The target is the head-tail adaptor protein of an unclassified Spiroplasma.

Target sequence: MNKRKFNDKIILIFKQTIKDEINRPILKEKYRKNIFGEILSTHINDYFIANQQTLKMEHKIIIYKHNFNNENYVEINLFGTNKEFFIKRIYDPKNDYLELFLTDNIGE

Starting binder sequence: SIDPEELAIFVLFQLRKRIREEVEGIDPILVNNVLDEELPILKKELMKVVKEKPKDPFLMKILDKIAEKAKEKIIKKIKELN

Structure prediction before any mutation:
């Protein structure tokens, strides 16, 4: 229906847990690739309107399905600062796009 | 507590969307060059306001006024360079 203008640069990152020389689990980046998409900021008004003391925002990106190969991390530029996020949820609206919901709250 | 960077980023995403809508049809490379120059500077300004007044009940109104003034300046610059 409507064509989105995918003007935002996005880095998809695949990381995989492997074992090091002494059999400890470590998270290792296997590859990354540059794609274009649309970065959307979804604020959680419920936290702000409900007089929450912490504003919590969720970032969402929209990409073409054909660019996605089960990557689990994303890096985006947030107005001068590059930041890495974990992909916590994927929504498929049954069209050519995927919606990736991002979090910076990663279990380390 | 309110993260000043996250609040500033939220305001800037809304501002960028409105600018892109108002300058639809202008070369997106030109638009993005201006935005890439201007929005990081504005981010620092917004973060300063949030850090200074994190509990101000009018904080969002203050940030919106700053963003609206910046929008008018940025759109004027884009149109002048076009």
């Amino acid at each position: 229906m409507n064509k989105r203008k995918f003007n935002d640069k996005i880095i998809l990152i695949f990381k995989q847990t492997i074992k090091d020389e002494i059999n400890r689990p470590i998270l290792k980046e296997k590859y990354r690739k540059n794609i274009f998409g649309e970065i959307l900021s979804t604020h959680i008004n419920d936290y702000f309107i409900a007089n929450q003391q912490t504003l919590k925002m969720e970032h969402k990106i929209i990409i073409y399905k054909h660019n996605f190969n089960n990557e689990n991390y994303v890096e985006i530029n947030l107005f001068g600062t590059n930041k890495e996020f974990f992909i916590k949820r994927i929504y498929d609206p049954k069209n050519d796009y995927l919606e990736l919901f991002l979090t910076d709250n990663i279990g380390e | 507590s309110i993260d000043p960077e996250e609040l500033a980023i939220f305001v800037l995403f809304q501002l960028r969307k409105r600018i892109r809508e108002e300058v639809e049809g202008i070369d997106p490379i030109l638009v993005n060059n201006v935005l890439d120059e201007e929005l990081p500077i504005l981010k620092k300004e917004l973060m300063k306001v949030v850090k200074e007044k994190p509990k101000d009940p009018f904080l969002m109104k203050i940030l919106d006024k700053i963003a609206e003034k910046a929008k008018e300046k940025i759109i004027k610059k884009i149109k002048e360079l076009n």

All structures and binding changes described here are computational predictions rather than measurements.

## Trial 1: Positions 10, 16 and 55

Binder Phe10 rests on target His43 and Met57, binder Arg16 pairs with target Asp8 and touches Phe79, and binder Lys55 has no steady partner. Are Phe10→Ala, Arg16→Asn and Lys55→Ser together likely to harm binding?

Result: Yes, they are predicted to be harmful. Ala10 keeps only Met57, Asn16 just grazes Phe79, and Asp8 loses its salt bridges to both binder Arg16 and Arg20. Lost packing and charge pairing may both contribute.

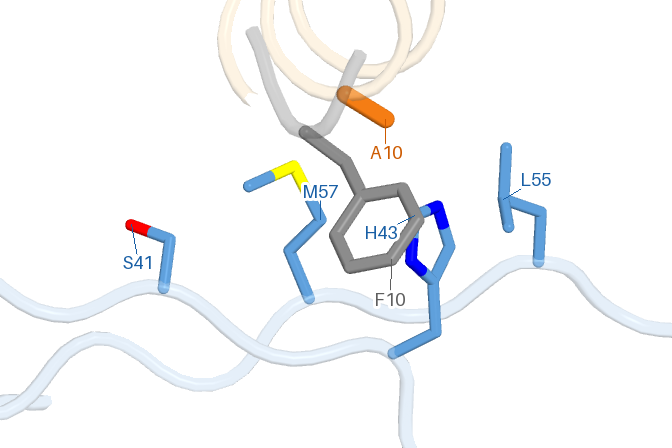
Phe10→Ala, with the old side chain gray, the new one orange, and target Ser41, His43, Leu55 and Met57 blue. These views use one predicted model apiece and draw its polar contacts as dashes; the text counts only contacts that most of the models share.

## Trial 2: Positions 5, 12 and 20

On the binder's first helix, Glu5 brushes target Thr81, Leu12 lies against target Phe79, and Arg20 pairs with target Asp8. After Glu5→Tyr, Leu12→Phe and Arg20→Met, does the binder bind more or less avidly?

Result: Far less avidly, the model predicts. It finds no reliable bound arrangement, so contacts cannot explain the drop. Crowding at Phe79 and losing a charged partner for Asp8 are both possibilities.

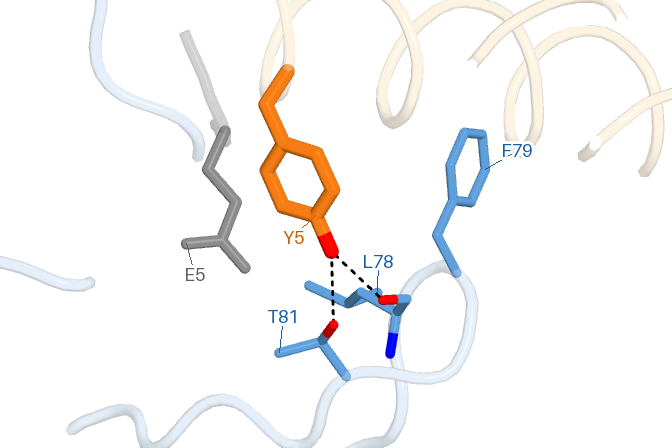
Glu5→Tyr with target Leu78, Phe79 and Thr81.

## Trial 3: Position 39

Leu39, on the binder's second helix, also touches target Phe79. Should Leu39→Met be avoided?

Result: Not necessarily; it is predicted to be neutral and is not kept. Met39 still meets Phe79, although binder Arg16 stops packing there. A flexible hydrophobic side chain of similar size apparently serves as well as leucine.

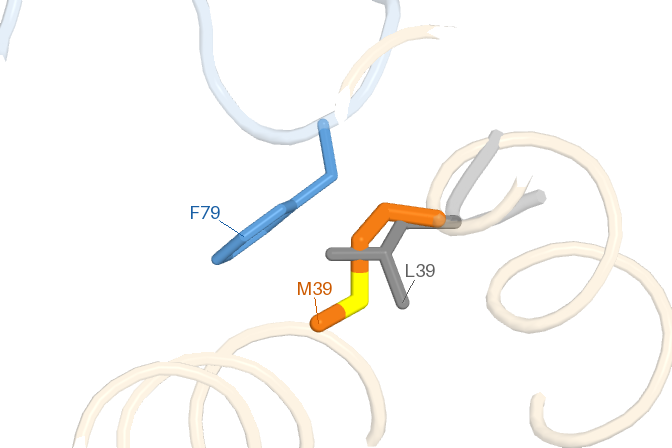
Leu39→Met with target Phe79.

## Trial 4: Position 9

Ile9, on the binder's first helix, sits against target Leu78 and Phe79. Is Ile9→Val likely to harm binding?

Result: No, it is expected to be neutral, and Ile9 stays. Valine keeps both partners and adds target Met57, while binder Arg16 loses its Phe79 packing. This hydrophobic patch seems to tolerate a slightly smaller branched residue.

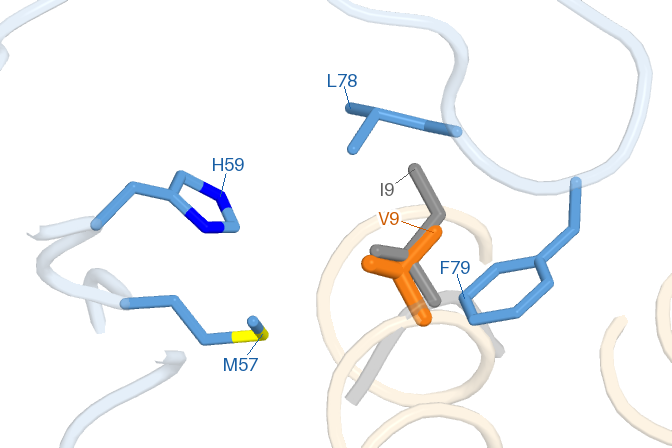
Ile9→Val with target Met57, His59, Leu78 and Phe79.

## Trial 5: Positions 6, 12 and 24

Binder Glu6 lies near the like-charged target Asp104, binder Leu12 touches target Phe79, and Glu24, in a binder loop, has no steady contact. Do Glu6→Gln, Leu12→Phe and Glu24→Tyr make binding more or less avid?

Result: Far less avid, by prediction. The binder cannot be placed with confidence, leaving no contacts to interpret. Leu12→Phe, shared with trial 2, is a suspect, but neither trial isolates it.

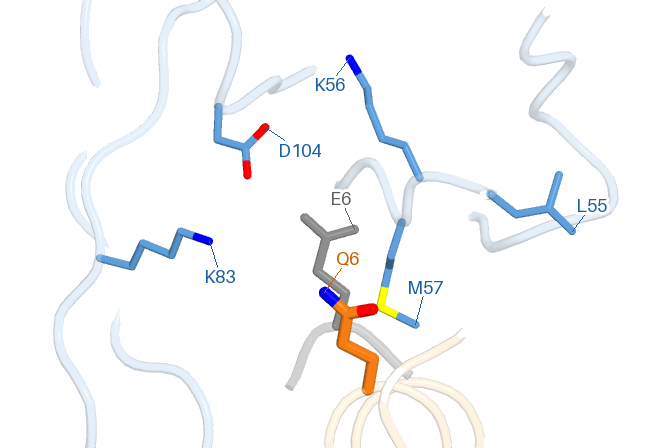
Glu6→Gln with target Leu55, Met57, Lys83 and Asp104.

## Trial 6: Positions 1, 12 and 40

The backbone of binder Ser1 hydrogen-bonds to target Thr54. Binder Leu12 and Pro40 both meet target Phe79, with Pro40 also touching Gly80. Should the combination of Ser1→Ala, Leu12→Lys and Pro40→Ile be avoided?

Result: Yes, predicted binding drops sharply. No dependable complex emerges, so the cause is uncertain. Lysine may put a charge into hydrophobic packing, or replacing proline may reshape the second helix.

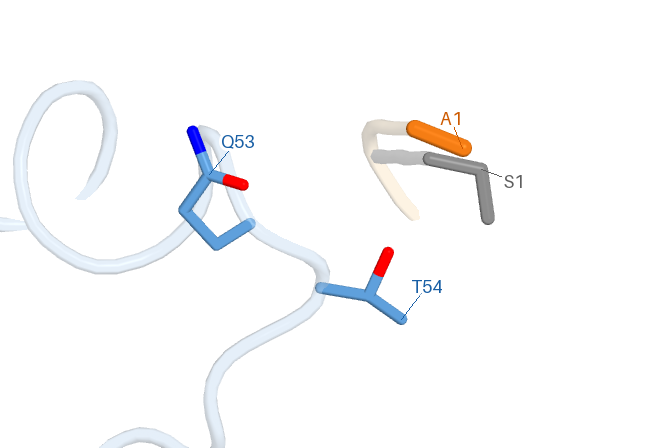
Ser1→Ala with target Gln53 and Thr54.

## Trial 7: Lysine at position 6

Binder Glu6 holds a negative charge close to target Asp104. Is reversing that charge with Glu6→Lys likely to be harmful?

Result: No, it is modelled as neutral and is not kept. Lys6 forms a salt bridge with Asp104 and lies along target Leu55 and Met57. These favorable-looking contacts do not explain the lack of gain; perhaps the cost of shedding water offsets them.

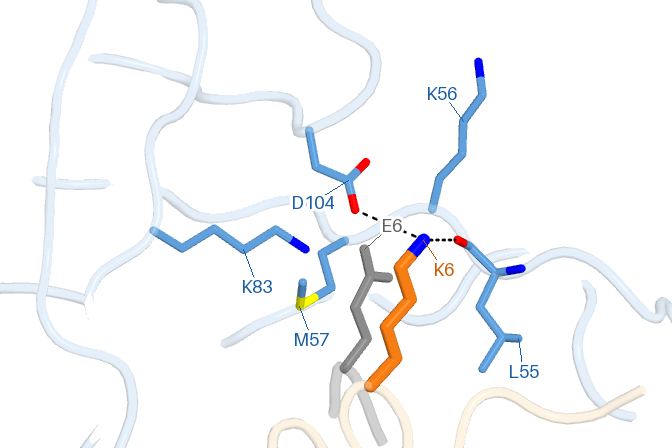
Glu6→Lys with target Leu55, Met57, Lys83 and Asp104.

## Trial 8: Tyrosine at position 6

The running best still has Glu6 beside target Asp104. After Glu6→Tyr, does it bind more or less avidly?

Result: Apparently neither; computed binding looks unchanged, and Glu6 stays. Tyr6 leans on target Leu55 and hydrogen-bonds to Lys83 and Asp104. With acidic, basic and aromatic residues faring alike, this position seems permissive.

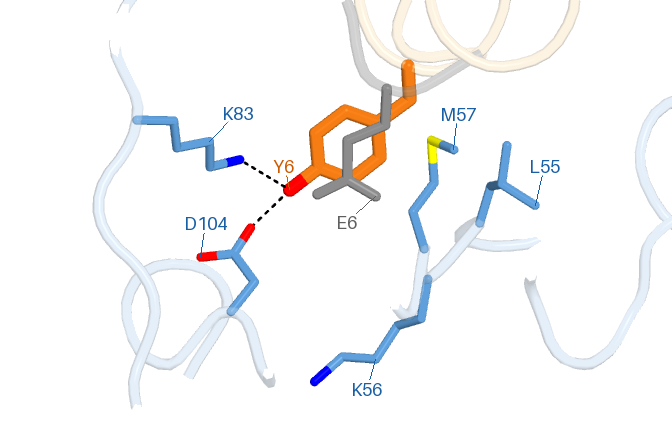
Glu6→Tyr with target Leu55, Met57, Lys83 and Asp104.

## Trial 9: Positions 12, 16 and 43

Binder Leu12, Arg16 and Lys43 all touch target Phe79. Arg16 also pairs with target Asp8, while Lys43 hydrogen-bonds to target Thr81 and the Leu78 backbone. Should Leu12→Ile with Arg16→Leu and Lys43→Glu be avoided?

Result: Yes, modelled binding falls steeply. The binder's placement becomes too uncertain to assign a cause. Removing two positive side chains could break their polar links, and isoleucine may fit Phe79 differently.

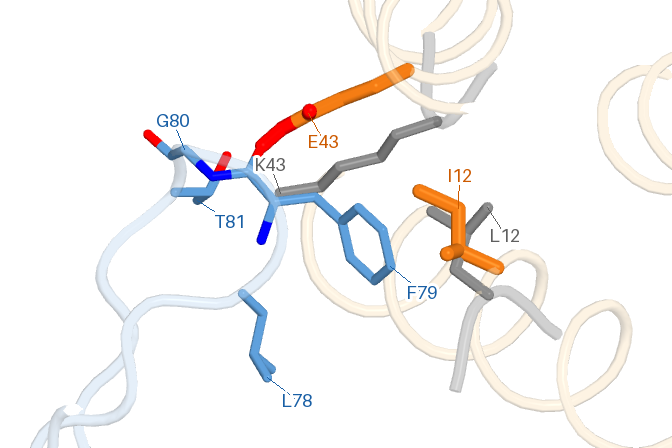
Lys43→Glu and Leu12→Ile with target Leu78, Phe79, Gly80 and Thr81.

## Trial 10: Positions 5, 12 and 40

Binder Glu5 grazes target Thr81, binder Leu12 meets target Phe79, and binder Pro40 rests on target Phe79 and Gly80. Are Glu5→Tyr, Leu12→Ala and Pro40→Trp likely to harm binding?

Result: Yes, the predicted harm is large. There is no trustworthy bound structure to show why. Alanine could leave a gap beside Phe79, while tryptophan could crowd that target loop.

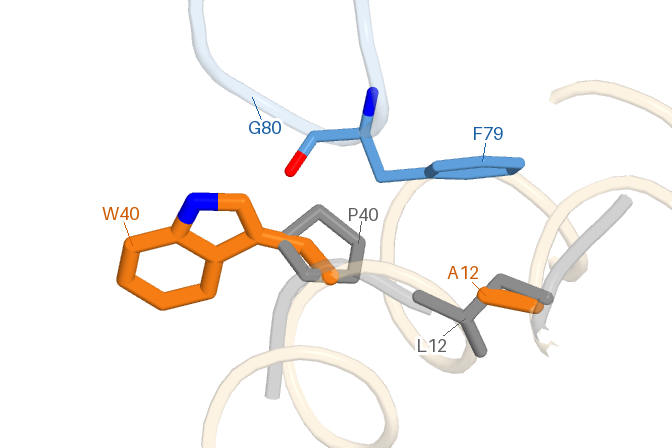
Pro40→Trp and Leu12→Ala, laid onto the earlier design's pose, with target Phe79 and Gly80.

## Trial 11: Position 55

Lys55 sits in a binder loop without a lasting target contact. Is binding more or less avid after Lys55→Asn?

Result: Apparently neither; predicted binding is about the same, so the starting design remains the running best. Asn55 skims target Gln52, binder Glu6 gains target Met57, and binder Arg16 loses its packing with target Phe79. Position 55 is probably too peripheral to matter much.

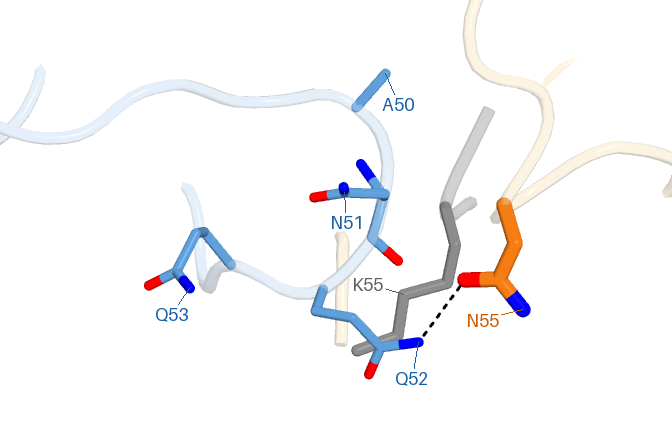
Lys55→Asn with target Ala50, Asn51, Gln52 and Gln53.

## Trial 12: Positions 6, 13 and 17

On the binder's first helix, Glu6 neighbors target Asp104, Phe13 covers target Ile39, Ser41, Leu78 and Phe79, and Lys17 lacks a steady partner. Should the combination of Glu6→Lys, Phe13→Leu and Lys17→Asp be avoided?

Result: No, it greatly boosts predicted binding, and all three substitutions enter the running best. Lys6 pairs with Asp104 and touches target Leu55, Leu13 keeps Ser41 and Phe79, and Asp17 hydrogen-bonds to Ser41. Binder Glu5 gains a salt bridge to target Lys83, binder Phe10 reaches target Thr42, and binder Gln14 hydrogen-bonds to the Thr42 backbone, though binder Arg16 stops packing against Phe79.

The smaller leucine may let the helix settle along the target loop at Ser41 and Thr42. Glu6→Lys was neutral alone, so the gain probably needs at least one of the other two substitutions.

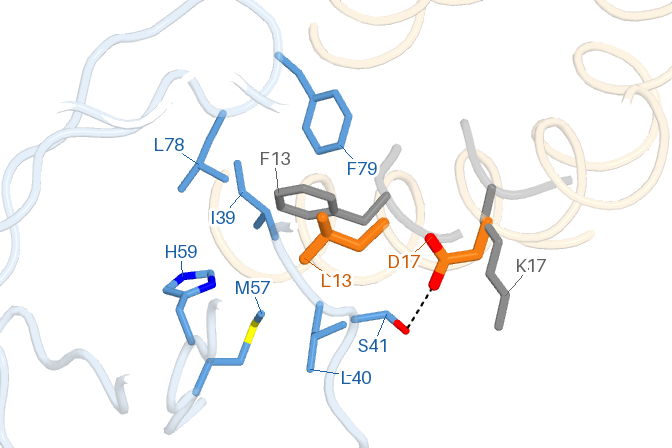
Phe13→Leu and Lys17→Asp with target Ile39, Ser41, Leu78 and Phe79.

## Trial 13: Positions 16, 17 and 50

Binder Arg16 now engages target Asp8 and the Ile39 backbone, binder Asp17 bonds to target Ser41, and binder Val50 has no steady contact. Are Arg16→Lys, Asp17→Lys and Val50→Thr likely to be harmful?

Result: Yes, weaker binding is predicted. Lys16 keeps only Asp8, and neither Lys17 nor Thr50 holds the target. Binder Lys6, Phe10 and Gln14 also lose target Leu55, His43 and Thr42, respectively. Losing hydrogen bonds at positions 16 and 17 may loosen the helix along its length.

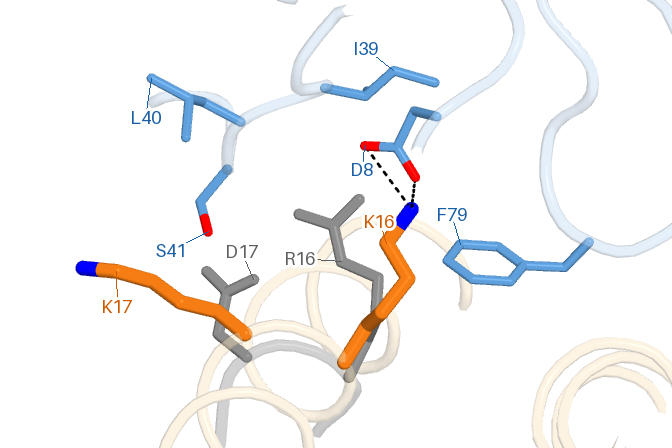
Arg16→Lys and Asp17→Lys with target Asp8, Ile39 and Ser41.

## Trial 14: Position 16

Binder Arg16 makes a salt bridge to target Asp8 and a hydrogen bond to the Ile39 backbone. After Arg16→Lys alone, does the binder bind more or less avidly?

Result: Less avidly, the model suggests, so Arg16 stays. Lysine preserves the salt bridge but loses the backbone bond, while binder Ile9 gains target Met57. Charge alone seems insufficient, probably because arginine's broad guanidinium group can reach both partners at once.

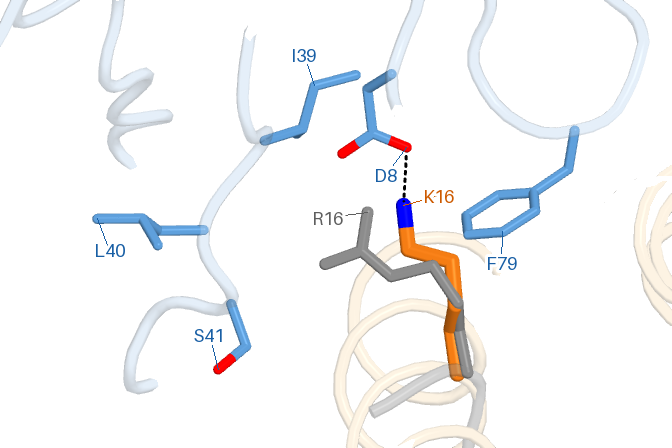
Arg16→Lys with target Asp8, Ile39 and Phe79.

## Trial 15: Position 10

Binder Phe10 now lies against target Thr42, His43, Ile44 and Met57. Should Phe10→His be avoided?

Result: No, it improves predicted binding and joins the running best. His10 gives up Met57 but keeps His43 and Ile44, and it hydrogen-bonds to both the backbone and side chain of Thr42. Binder Leu13 also reaches Thr42, and binder Lys55 meets target Gln52. A ring that both packs and forms hydrogen bonds probably suits this partly polar loop.

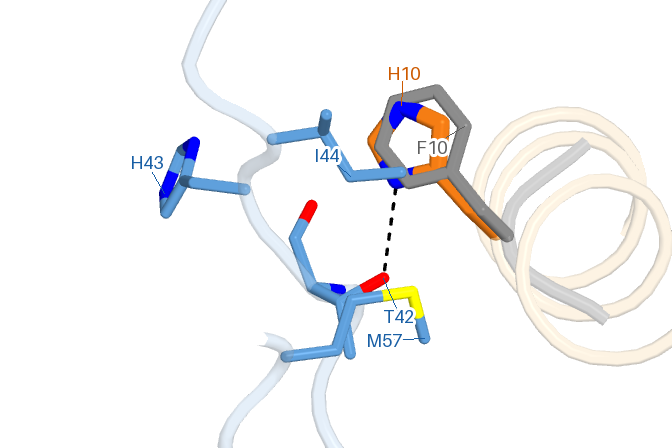
Phe10→His with target Thr42, His43, Ile44 and Met57.

## Trial 16: Position 43

Lys43, on the binder's second helix, touches target Phe79 and hydrogen-bonds to Thr81 and the Leu78 backbone. Is Lys43→Arg likely to harm binding?

Result: No, it is predicted to be neutral, and Lys43 stays. Arginine still rests on Phe79 and bonds to that residue's backbone in place of Leu78 and Thr81, apparently an even exchange.

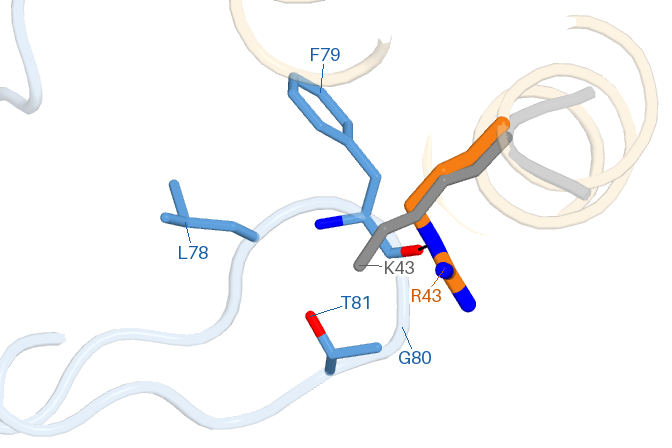
Lys43→Arg with target Leu78, Phe79, Gly80 and Thr81.

## What does this target want from a binder?

The best design overall carries Glu6→Lys, Phe10→His, Phe13→Leu and Lys17→Asp, and is predicted to bind far better than the start, with a confidently modelled interface.

Final sequence: SIDPEKLAIHVLLQLRDRIREEVEGIDPILVNNVLDEELPILKKELMKVVKEKPKDPFLMKILDKIAEKAKEKIIKKIKELN

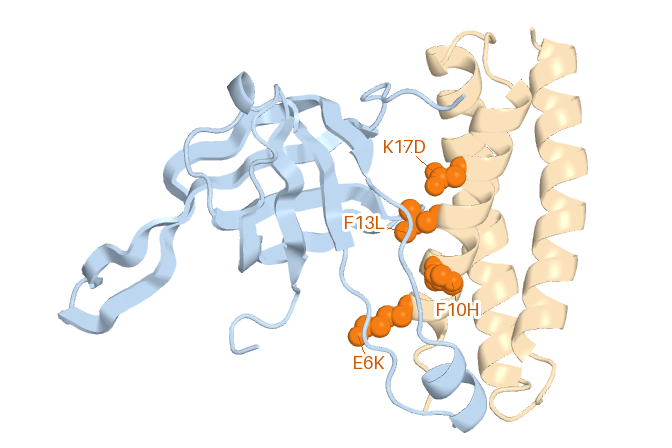
The whole final complex, with the target pale blue, the binder pale orange and the substituted side chains as orange spheres.

The predictions favor hydrophobic packing around target Phe79, supplied by binder Ile9, Leu12, Leu13, Leu39 and Pro40, with lysine or arginine at position 43 bonding to the nearby target backbone. In the starting design, valine at 9 and methionine at 39 are tolerated. Leu12 is safest left alone: every variant replacing it fares far worse, although each carries other substitutions.

They also favor well-matched polar groups on the binder's first helix: His10 for target Thr42, Asp17 for target Ser41, and Arg16 and Arg20 for target Asp8. Leu13 and Asp17 are supported as part of a combination, not individually. Binder position 6 seems less demanding, and in the final complex Lys6 touches target Met57 without the Asp104 salt bridge.

The predictions argue against replacing Arg16, even with lysine, and against combinations that disturb the packing at Leu12 or strip target Asp8 of its positive partners.